An aspartate sits on a loop near the C-terminus of this Flavobacteriales N-acetyltransferase, offering an antibody both a carboxylate and a stretch of backbone to pair with. Around it lie helices, a strand and further loops.

The target sequence: MVSHNKFDKQFELCLENGGKAIVSYTKNGNHLNLIHSEVPTHLRGQGIGKELVLKTFDAIRKEGFTATAHCSYIKAVRQRNPLYADVIQL

The starting antibody Fv: VH: EVQLQQSGVELVRAGSSVKMSCKASGYTFTDYFMNWVKQRPGQGLEWIGYNLPETGNTTYNEKFKGKTTLTVDKSSNTAYMQLRSLTSEDSAVYFCARDLLIGKIRLLGYWGQGTTLTVSS VL: DIQMTQIPSSLSASLGDRVSISCRASQDISNLLNWYQQKPDGTIKLLIYFTNILHSGVPSRFSGSGSGTDYSLTISNLEQEDIATYFCQQRFTIQSTFGGGTKLEIK

A model of the two together, with the target as the first chain:
Amino acid sequence: MVSHNKFDKQFELCLENGGKAIVSYTKNGNHLNLIHSEVPTHLRGQGIGKELVLKTFDAIRKEGFTATAHCSYIKAVRQRNPLYADVIQL
Amino acid sequence: EVQLQQSGVELVRAGSSVKMSCKASGYTFTDYFMNWVKQRPGQGLEWIGYNLPETGNTTYNEKFKGKTTLTVDKSSNTAYMQLRSLTSEDSAVYFCARDLLIGKIRLLGYWGQGTTLTVSS
Amino acid sequence: DIQMTQIPSSLSASLGDRVSISCRASQDISNLLNWYQQKPDGTIKLLIYFTNILHSGVPSRFSGSGSGTDYSLTISNLEQEDIATYFCQQRFTIQSTFGGGTKLEIK
Repeated sequence: MVSHNKFDKQFELCLENGGKAIVSYTKNGNHLNLIHSEVPTHLRGQGIGKELVLKTFDAIRKEGFTATAHCSYIKAVRQRNPLYADVIQL
Repeated sequence: EVQLQQSGVELVRAGSSVKMSCKASGYTFTDYFMNWVKQRPGQGLEWIGYNLPETGNTTYNEKFKGKTTLTVDKSSNTAYMQLRSLTSEDSAVYFCARDLLIGKIRLLGYWGQGTTLTVSS
Repeated sequence: DIQMTQIPSSLSASLGDRVSISCRASQDISNLLNWYQQKPDGTIKLLIYFTNILHSGVPSRFSGSGSGTDYSLTISNLEQEDIATYFCQQRFTIQSTFGGGTKLEIK
């Protein structure tokens, strides 16, 4: 469900209305700096942000990257899910 | 049966480089991370880094950045580790090790037999 | 980096004994702790992962326990084939680290 848009440097979760939620990053070699997450305003509060971030962490692990959580929301998700410390540092 | 066959003993001079190999069989080579581990006598084990053969993505232990280069050849199912600017500190046994399960990073489930490197002055 | 302190560094015991090896992490590693066995010929095998899950083919006399920063490996009914050096490893962080090892001898 999460797709990796390498051109725009973001991970995308496609939503039922054709909208999307994103995690954007800057890249340093094999390491991704996760700098922003965005959920359409009218869909906030429905757990989409957590789903987006957790699926982004799974994609990062699967694709062989490592990352730092810079965005405050992404940090919070990472802190609540410590088993992602294997690829996502704070 | 998963097998990791490592290249033979290396005796090399300080200042040179060496490239050792780890040939994999019995599984889909591109699906699993290949790790490398250093063991000096009396100093235990140190994780060097890993490579994901499907993508070539490589993560290094910070201690080994600049010393090591990890590569793969997908056509021969072989992982390689190159060590450069050799010193006596590099004399050790080097292991390749595959993760046990997809998605369980650095869980070293299958090990090669090790390659002994001796660096002479 | 997370430091892994392994105690004792060496251990001598008799056949049939029950022995325990301690592994302490410098911070909480959320049970992402593995144990490896290195036989005298140098070969290394995974014994236990995620603190207490036995790898396939590992005898049931091996067990693991612990949480947070404190972990242990226990070998009950010690056998001759258990002569080896044992290493713990945390895989909680990107910079994975090992304990210093425990050499087990049978008197």

All structures and binding outcomes here are computed, and none is measured. Numbering runs sequentially along each chain.

At the outset, light-chain Arg91 forms a salt bridge with that aspartate, target Asp86, while light-chain Ile94 rests against target Thr66, Val87 and Gln89. Heavy-chain CDR-H2 covers target Asn30 and Glu63 through Thr66. Each mutant is made from the best design so far, the parent sequence.

In simulations of the complex, the mutant with threonine in place of heavy-chain Asp99 is predicted to bind more favorably than the parent sequence. Neither side chain steadily touches the target, so the effect is probably indirect, through the shape of CDR-H3. Heavy-chain Lys104 gains a salt bridge to target Asp58, a backbone hydrogen bond to Arg61 and packing against Leu83, though some packing is lost elsewhere. The change is kept.

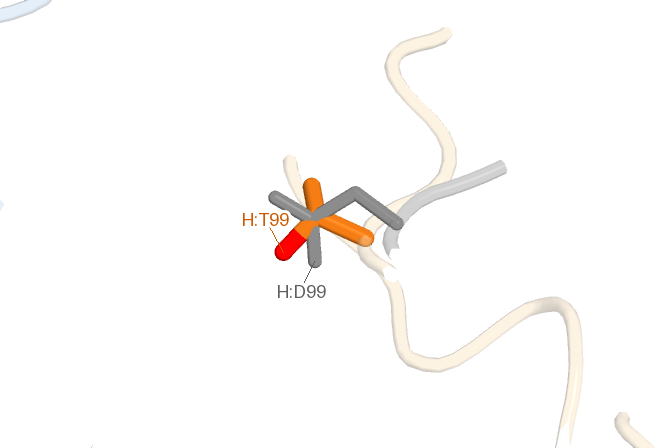
Threonine in place of heavy-chain Asp99, with the old side chain gray and the new one orange; target residues, blue in these close-ups, are too distant to appear here. The close-ups each come from a single predicted structure, whose polar contacts are dashed; the text follows the consensus of the predictions, so the two can differ.

With glutamate in place of light-chain Ser30, the complex is predicted to be far less stable. This CDR-L1 serine lies against target Pro82, and the mutant has no reliable binding mode. A carboxylate may be costly beside a nonpolar ring that cannot compensate for its charge.

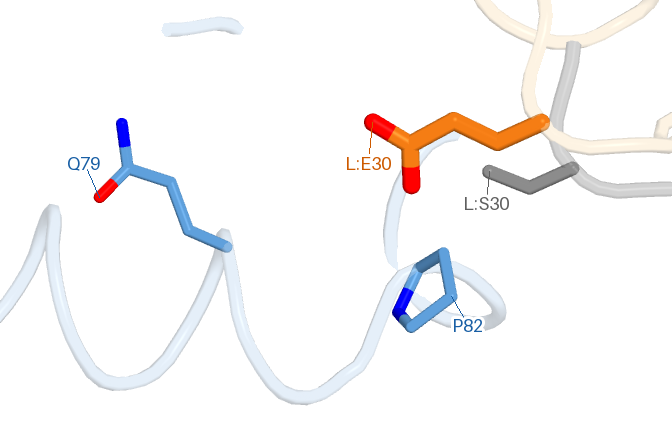
Glutamate in place of light-chain Ser30, with target Gln79 and Pro82.

Introducing valine in place of heavy-chain Thr55 and asparagine in place of heavy-chain Arg106 sharply lowers predicted affinity. The threonine, in CDR-H2, only grazes target Glu63, whereas the CDR-H3 arginine leans on target Arg61 and engages both the carboxylate and backbone of Asp86. Losing the arginine seems the likelier cause, but this pair cannot establish that.

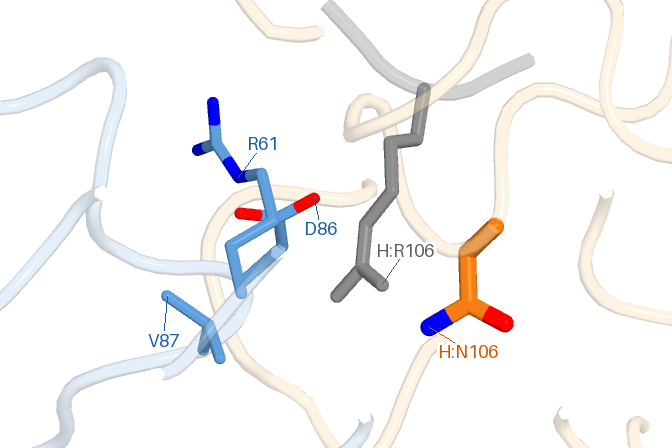
Asparagine in place of heavy-chain Arg106, overlaid on the parent pose, with target Arg61, Asp86 and Val87.

Modelled with serine in place of light-chain Thr93, the antibody is expected to bind more favorably than the parent sequence. Either residue in this CDR-L3 position merely brushes target Ala85 and Asp86, but light-chain Leu32 regains its starting contact with target Leu83. Removing the methyl group may let the light-chain loops settle closer. The serine is carried forward.

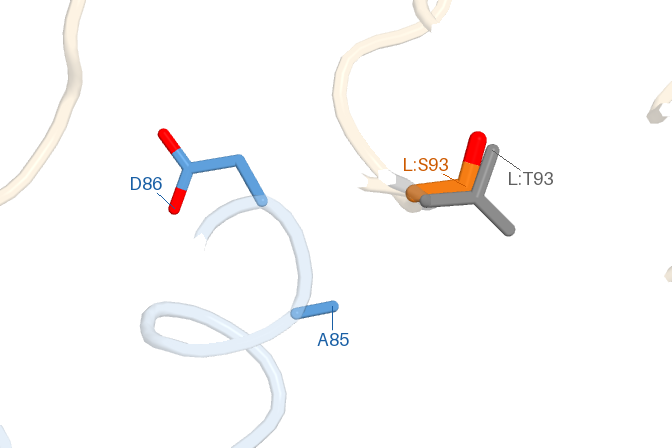
Serine in place of light-chain Thr93, with target Ala85 and Asp86.

If the binder acquires serine in place of heavy-chain Lys104, the complex is expected to be much less stable. The lysine reaches from CDR-H3 to pair with target Asp58, lies along Leu83 and Tyr84, and hydrogen-bonds to that tyrosine. Serine has neither the reach nor the charge, which probably explains why no convincing complex emerges.

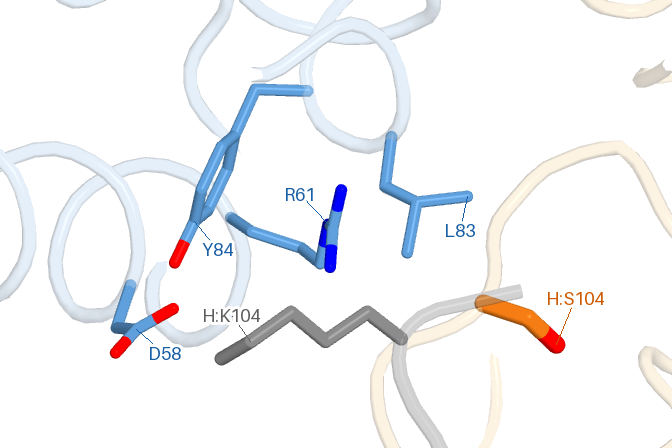
Serine in place of heavy-chain Lys104, overlaid on the parent pose, with target Asp58, Arg61, Leu83 and Tyr84.

Putting asparagine in place of light-chain Ser30 and leucine in place of light-chain Ile94 greatly reduces computed affinity. The serine meets target Pro82, and the CDR-L3 isoleucine fits against target Thr66, Val87 and Gln89. Leucine's different branching might spoil that fit, but the mutant's placement is uncertain and either change could be responsible.

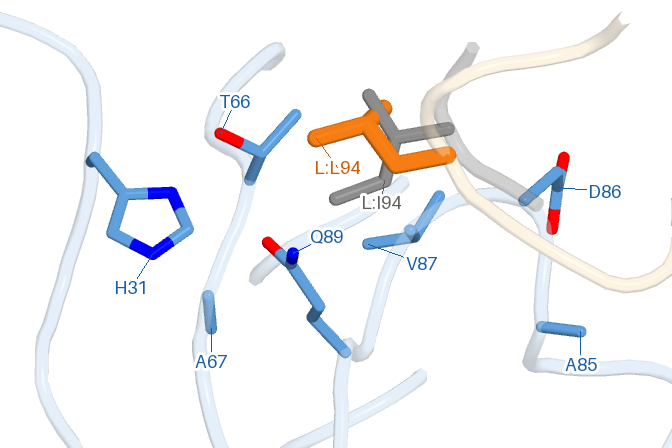
Leucine in place of light-chain Ile94, with target residues including Thr66, Val87 and Gln89.

In simulations, the mutant with histidine in place of light-chain Arg91 is predicted to bind far less favorably than the parent sequence. Histidine is shorter and mostly neutral, so it presumably cannot sustain the salt bridge from CDR-L3 to target Asp86.

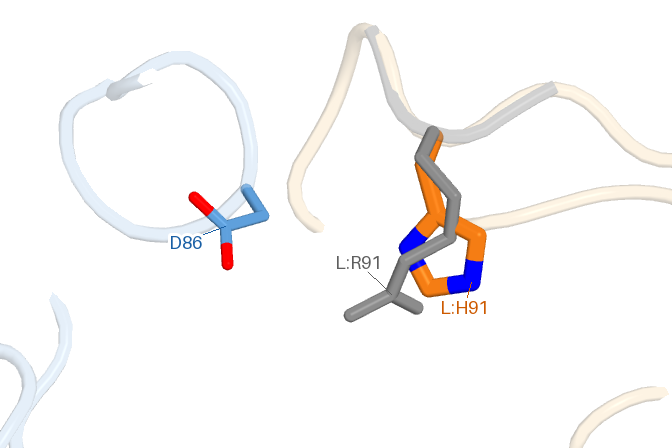
Histidine in place of light-chain Arg91, with target Asp86.

Given tyrosine in place of heavy-chain Arg106 and arginine in place of light-chain Ile94, the predicted complex is far less stable. One change removes a positive partner of target Asp86, and the other puts a long, charged side chain where isoleucine meets target Val87. Both could hurt, and their effects cannot be separated.

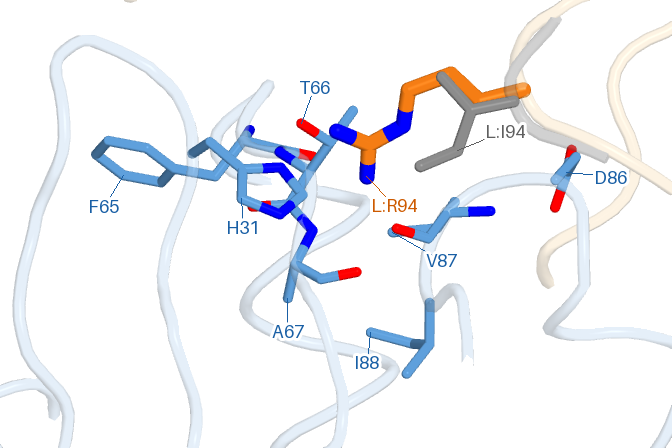
Arginine in place of light-chain Ile94, overlaid on the parent pose, with target residues including Thr66, Asp86 and Val87.

Introducing glutamate in place of heavy-chain Leu52 steeply decreases predicted affinity. This CDR-H2 leucine covers target Glu63 and Gly64. The mutant finds no dependable orientation, plausibly because it trades nonpolar packing for repulsion between carboxylates.

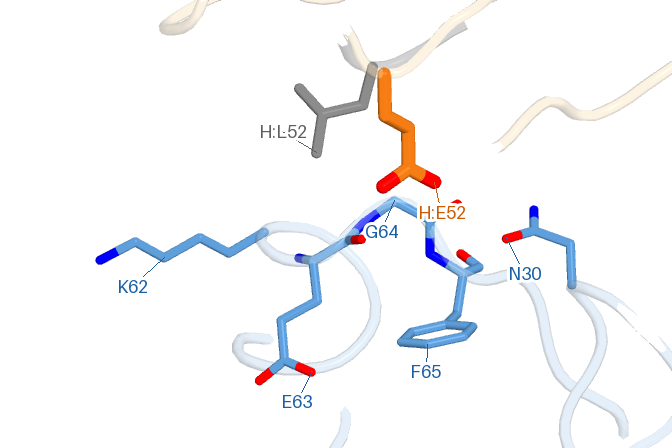
Glutamate in place of heavy-chain Leu52, overlaid on the parent pose, with target residues including Lys62, Glu63 and Gly64.

The mutant with proline in place of light-chain Arg91 and valine in place of light-chain Ile94 is computed to bind much less favorably than the parent sequence. Proline cannot form the salt bridge to target Asp86 and may distort CDR-L3, while valine offers less surface to target Val87. The histidine result suggests that losing the arginine could suffice.

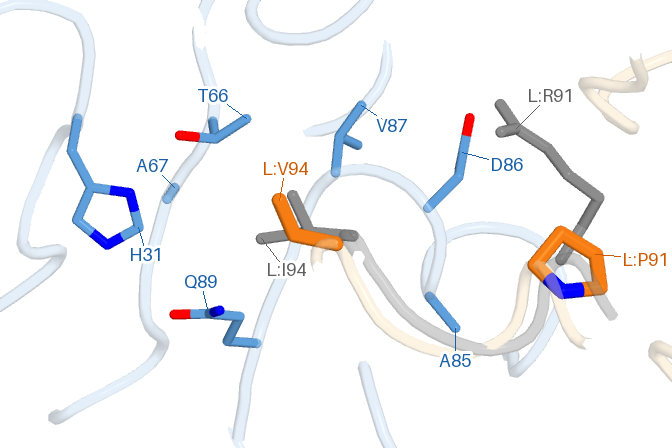
Proline in place of light-chain Arg91 and valine in place of light-chain Ile94, with target residues including Thr66, Asp86 and Val87.

With alanine in place of light-chain Ser93, the complex is expected to be less stable. Both side chains only skim target Ala85 and Asp86, so the contacts do not explain the loss. Since serine also outperforms threonine, the loop may prefer a hydroxyl without branching. Serine stays.

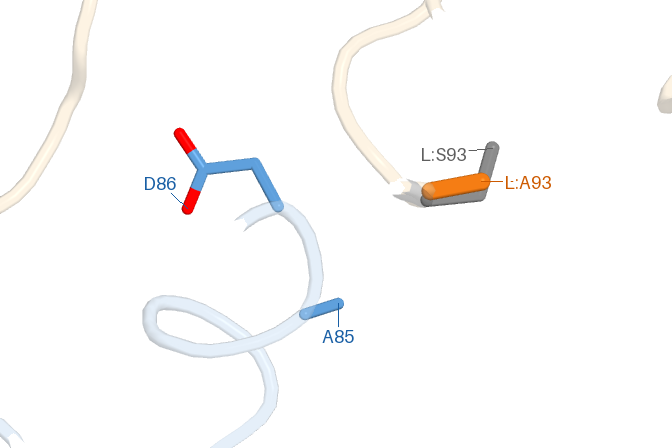
Alanine in place of light-chain Ser93, with target Ala85 and Asp86.

Introducing leucine in place of heavy-chain Phe33 and lysine in place of light-chain Ile53 raises predicted affinity. The CDR-H1 phenylalanine touches target Gly64, whereas leucine makes no lasting contact, and neither residue at the CDR-L2 position does. Heavy-chain Arg106 also loses its hydrogen bond to the backbone of target Asp86. These contacts leave the gain unexplained, and neither change can be credited alone. Both enter the parent sequence.

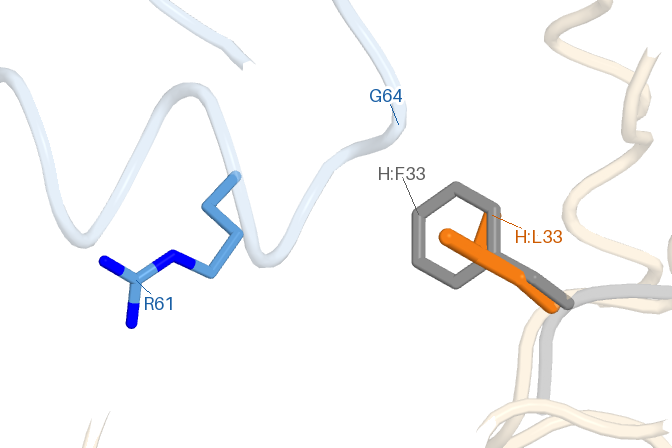
Leucine in place of heavy-chain Phe33, with target Arg61 and Gly64.

In simulations, the mutant with phenylalanine in place of heavy-chain Arg106 and aspartate in place of light-chain Ser93 is predicted to bind far less favorably than the parent sequence. Target Asp86 would lose a salt bridge and acquire an acidic neighbor, and either could account for the poorly defined complex.

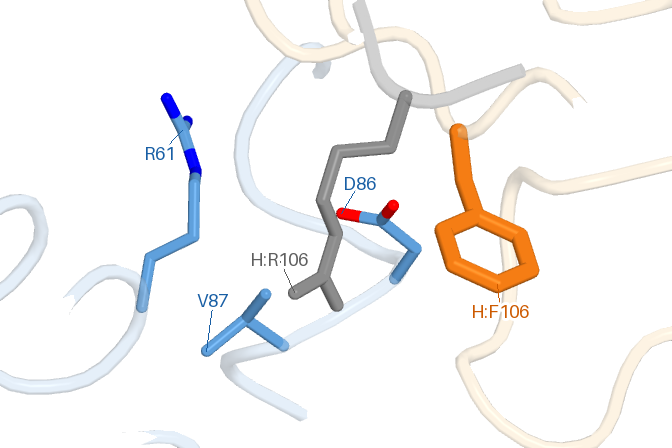
Phenylalanine in place of heavy-chain Arg106, overlaid on the parent pose, with target Arg61, Asp86 and Val87.

If the binder takes methionine in place of heavy-chain Ile105 and tyrosine in place of light-chain Ser30, the complex is predicted to be about as stable as before. Methionine preserves the CDR-H3 contact with target Leu83 and tyrosine the one with Pro82, suggesting that glutamate's earlier difficulty lies in charge more than size. Heavy-chain Arg106 recovers its hydrogen bond to the target backbone and some packing is added, without net benefit. Neither change is kept.

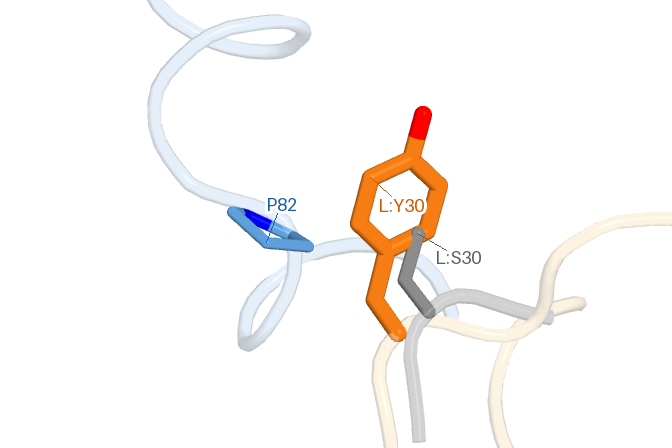
Tyrosine in place of light-chain Ser30, with target Pro82.

Putting leucine in place of heavy-chain Arg106 and valine in place of light-chain Phe92 greatly lowers computed affinity. Leucine cannot pair with target Asp86, and valine may fall short of target Ala85, where the CDR-L3 phenylalanine rests. The share due to each is unknown.

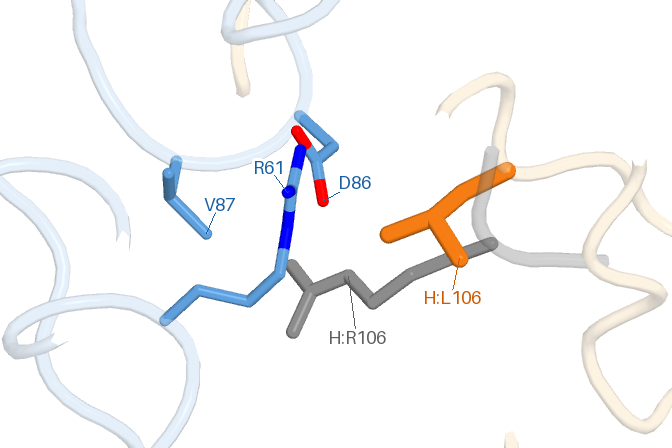
Leucine in place of heavy-chain Arg106, with target Arg61, Asp86 and Val87.

Modelled with only asparagine in place of heavy-chain Arg106, the antibody is expected to bind far less favorably than the parent sequence and cannot be placed reliably. This isolates the arginine: its salt bridge to target Asp86 and packing against target Arg61 apparently outweigh the cost of bringing like charges together.

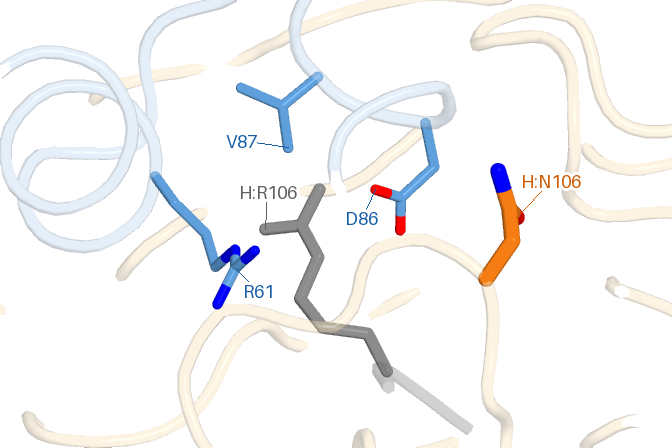
Asparagine in place of heavy-chain Arg106, overlaid on the parent pose, with target Arg61, Asp86 and Val87.

The best design carries heavy-chain Leu33 and Thr99 with light-chain Lys53 and Ser93. It is predicted to bind far more favorably than the starting antibody, through a confidently modelled interface.

Its sequence: VH: EVQLQQSGVELVRAGSSVKMSCKASGYTFTDYLMNWVKQRPGQGLEWIGYNLPETGNTTYNEKFKGKTTLTVDKSSNTAYMQLRSLTSEDSAVYFCARTLLIGKIRLLGYWGQGTTLTVSS VL: DIQMTQIPSSLSASLGDRVSISCRASQDISNLLNWYQQKPDGTIKLLIYFTNKLHSGVPSRFSGSGSGTDYSLTISNLEQEDIATYFCQQRFSIQSTFGGGTKLEIK

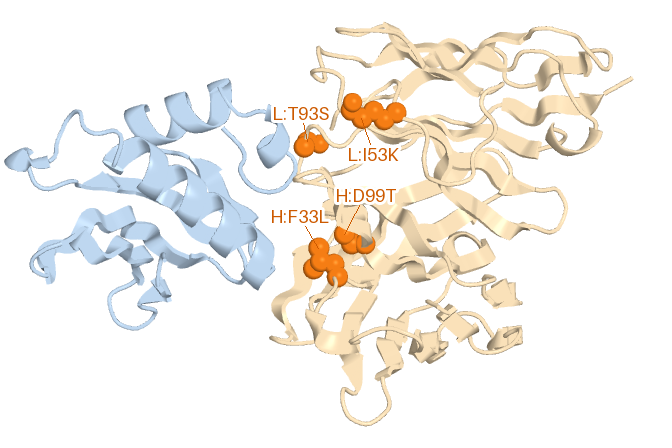
The whole final complex, with the target pale blue, the binder pale orange and the side chains that differ from the start as orange spheres.

The predictions favor long, positive side chains facing this target's aspartates: light-chain Arg91 and heavy-chain Arg106 at Asp86, and heavy-chain Lys104 at Asp58. Replacing any one with a shorter, largely neutral residue is predicted to be very costly. The models also favor nonpolar packing, with heavy-chain Leu52 over target Glu63 and Gly64, and probably light-chain Ile94 against target Val87, although that isoleucine is never changed alone. Heavy-chain Ile105 and light-chain Leu32 and Phe50 surround target Leu83, while heavy-chain Asn57 through Thr59 supply hydrogen bonds around target Asn30 and Glu63.

At the margins, the models prefer threonine to aspartate at heavy-chain position 99, and serine to threonine or alanine at light-chain position 93. They argue against giving up any of the salt bridges, and against placing acidic side chains beside target Glu63 or Pro82.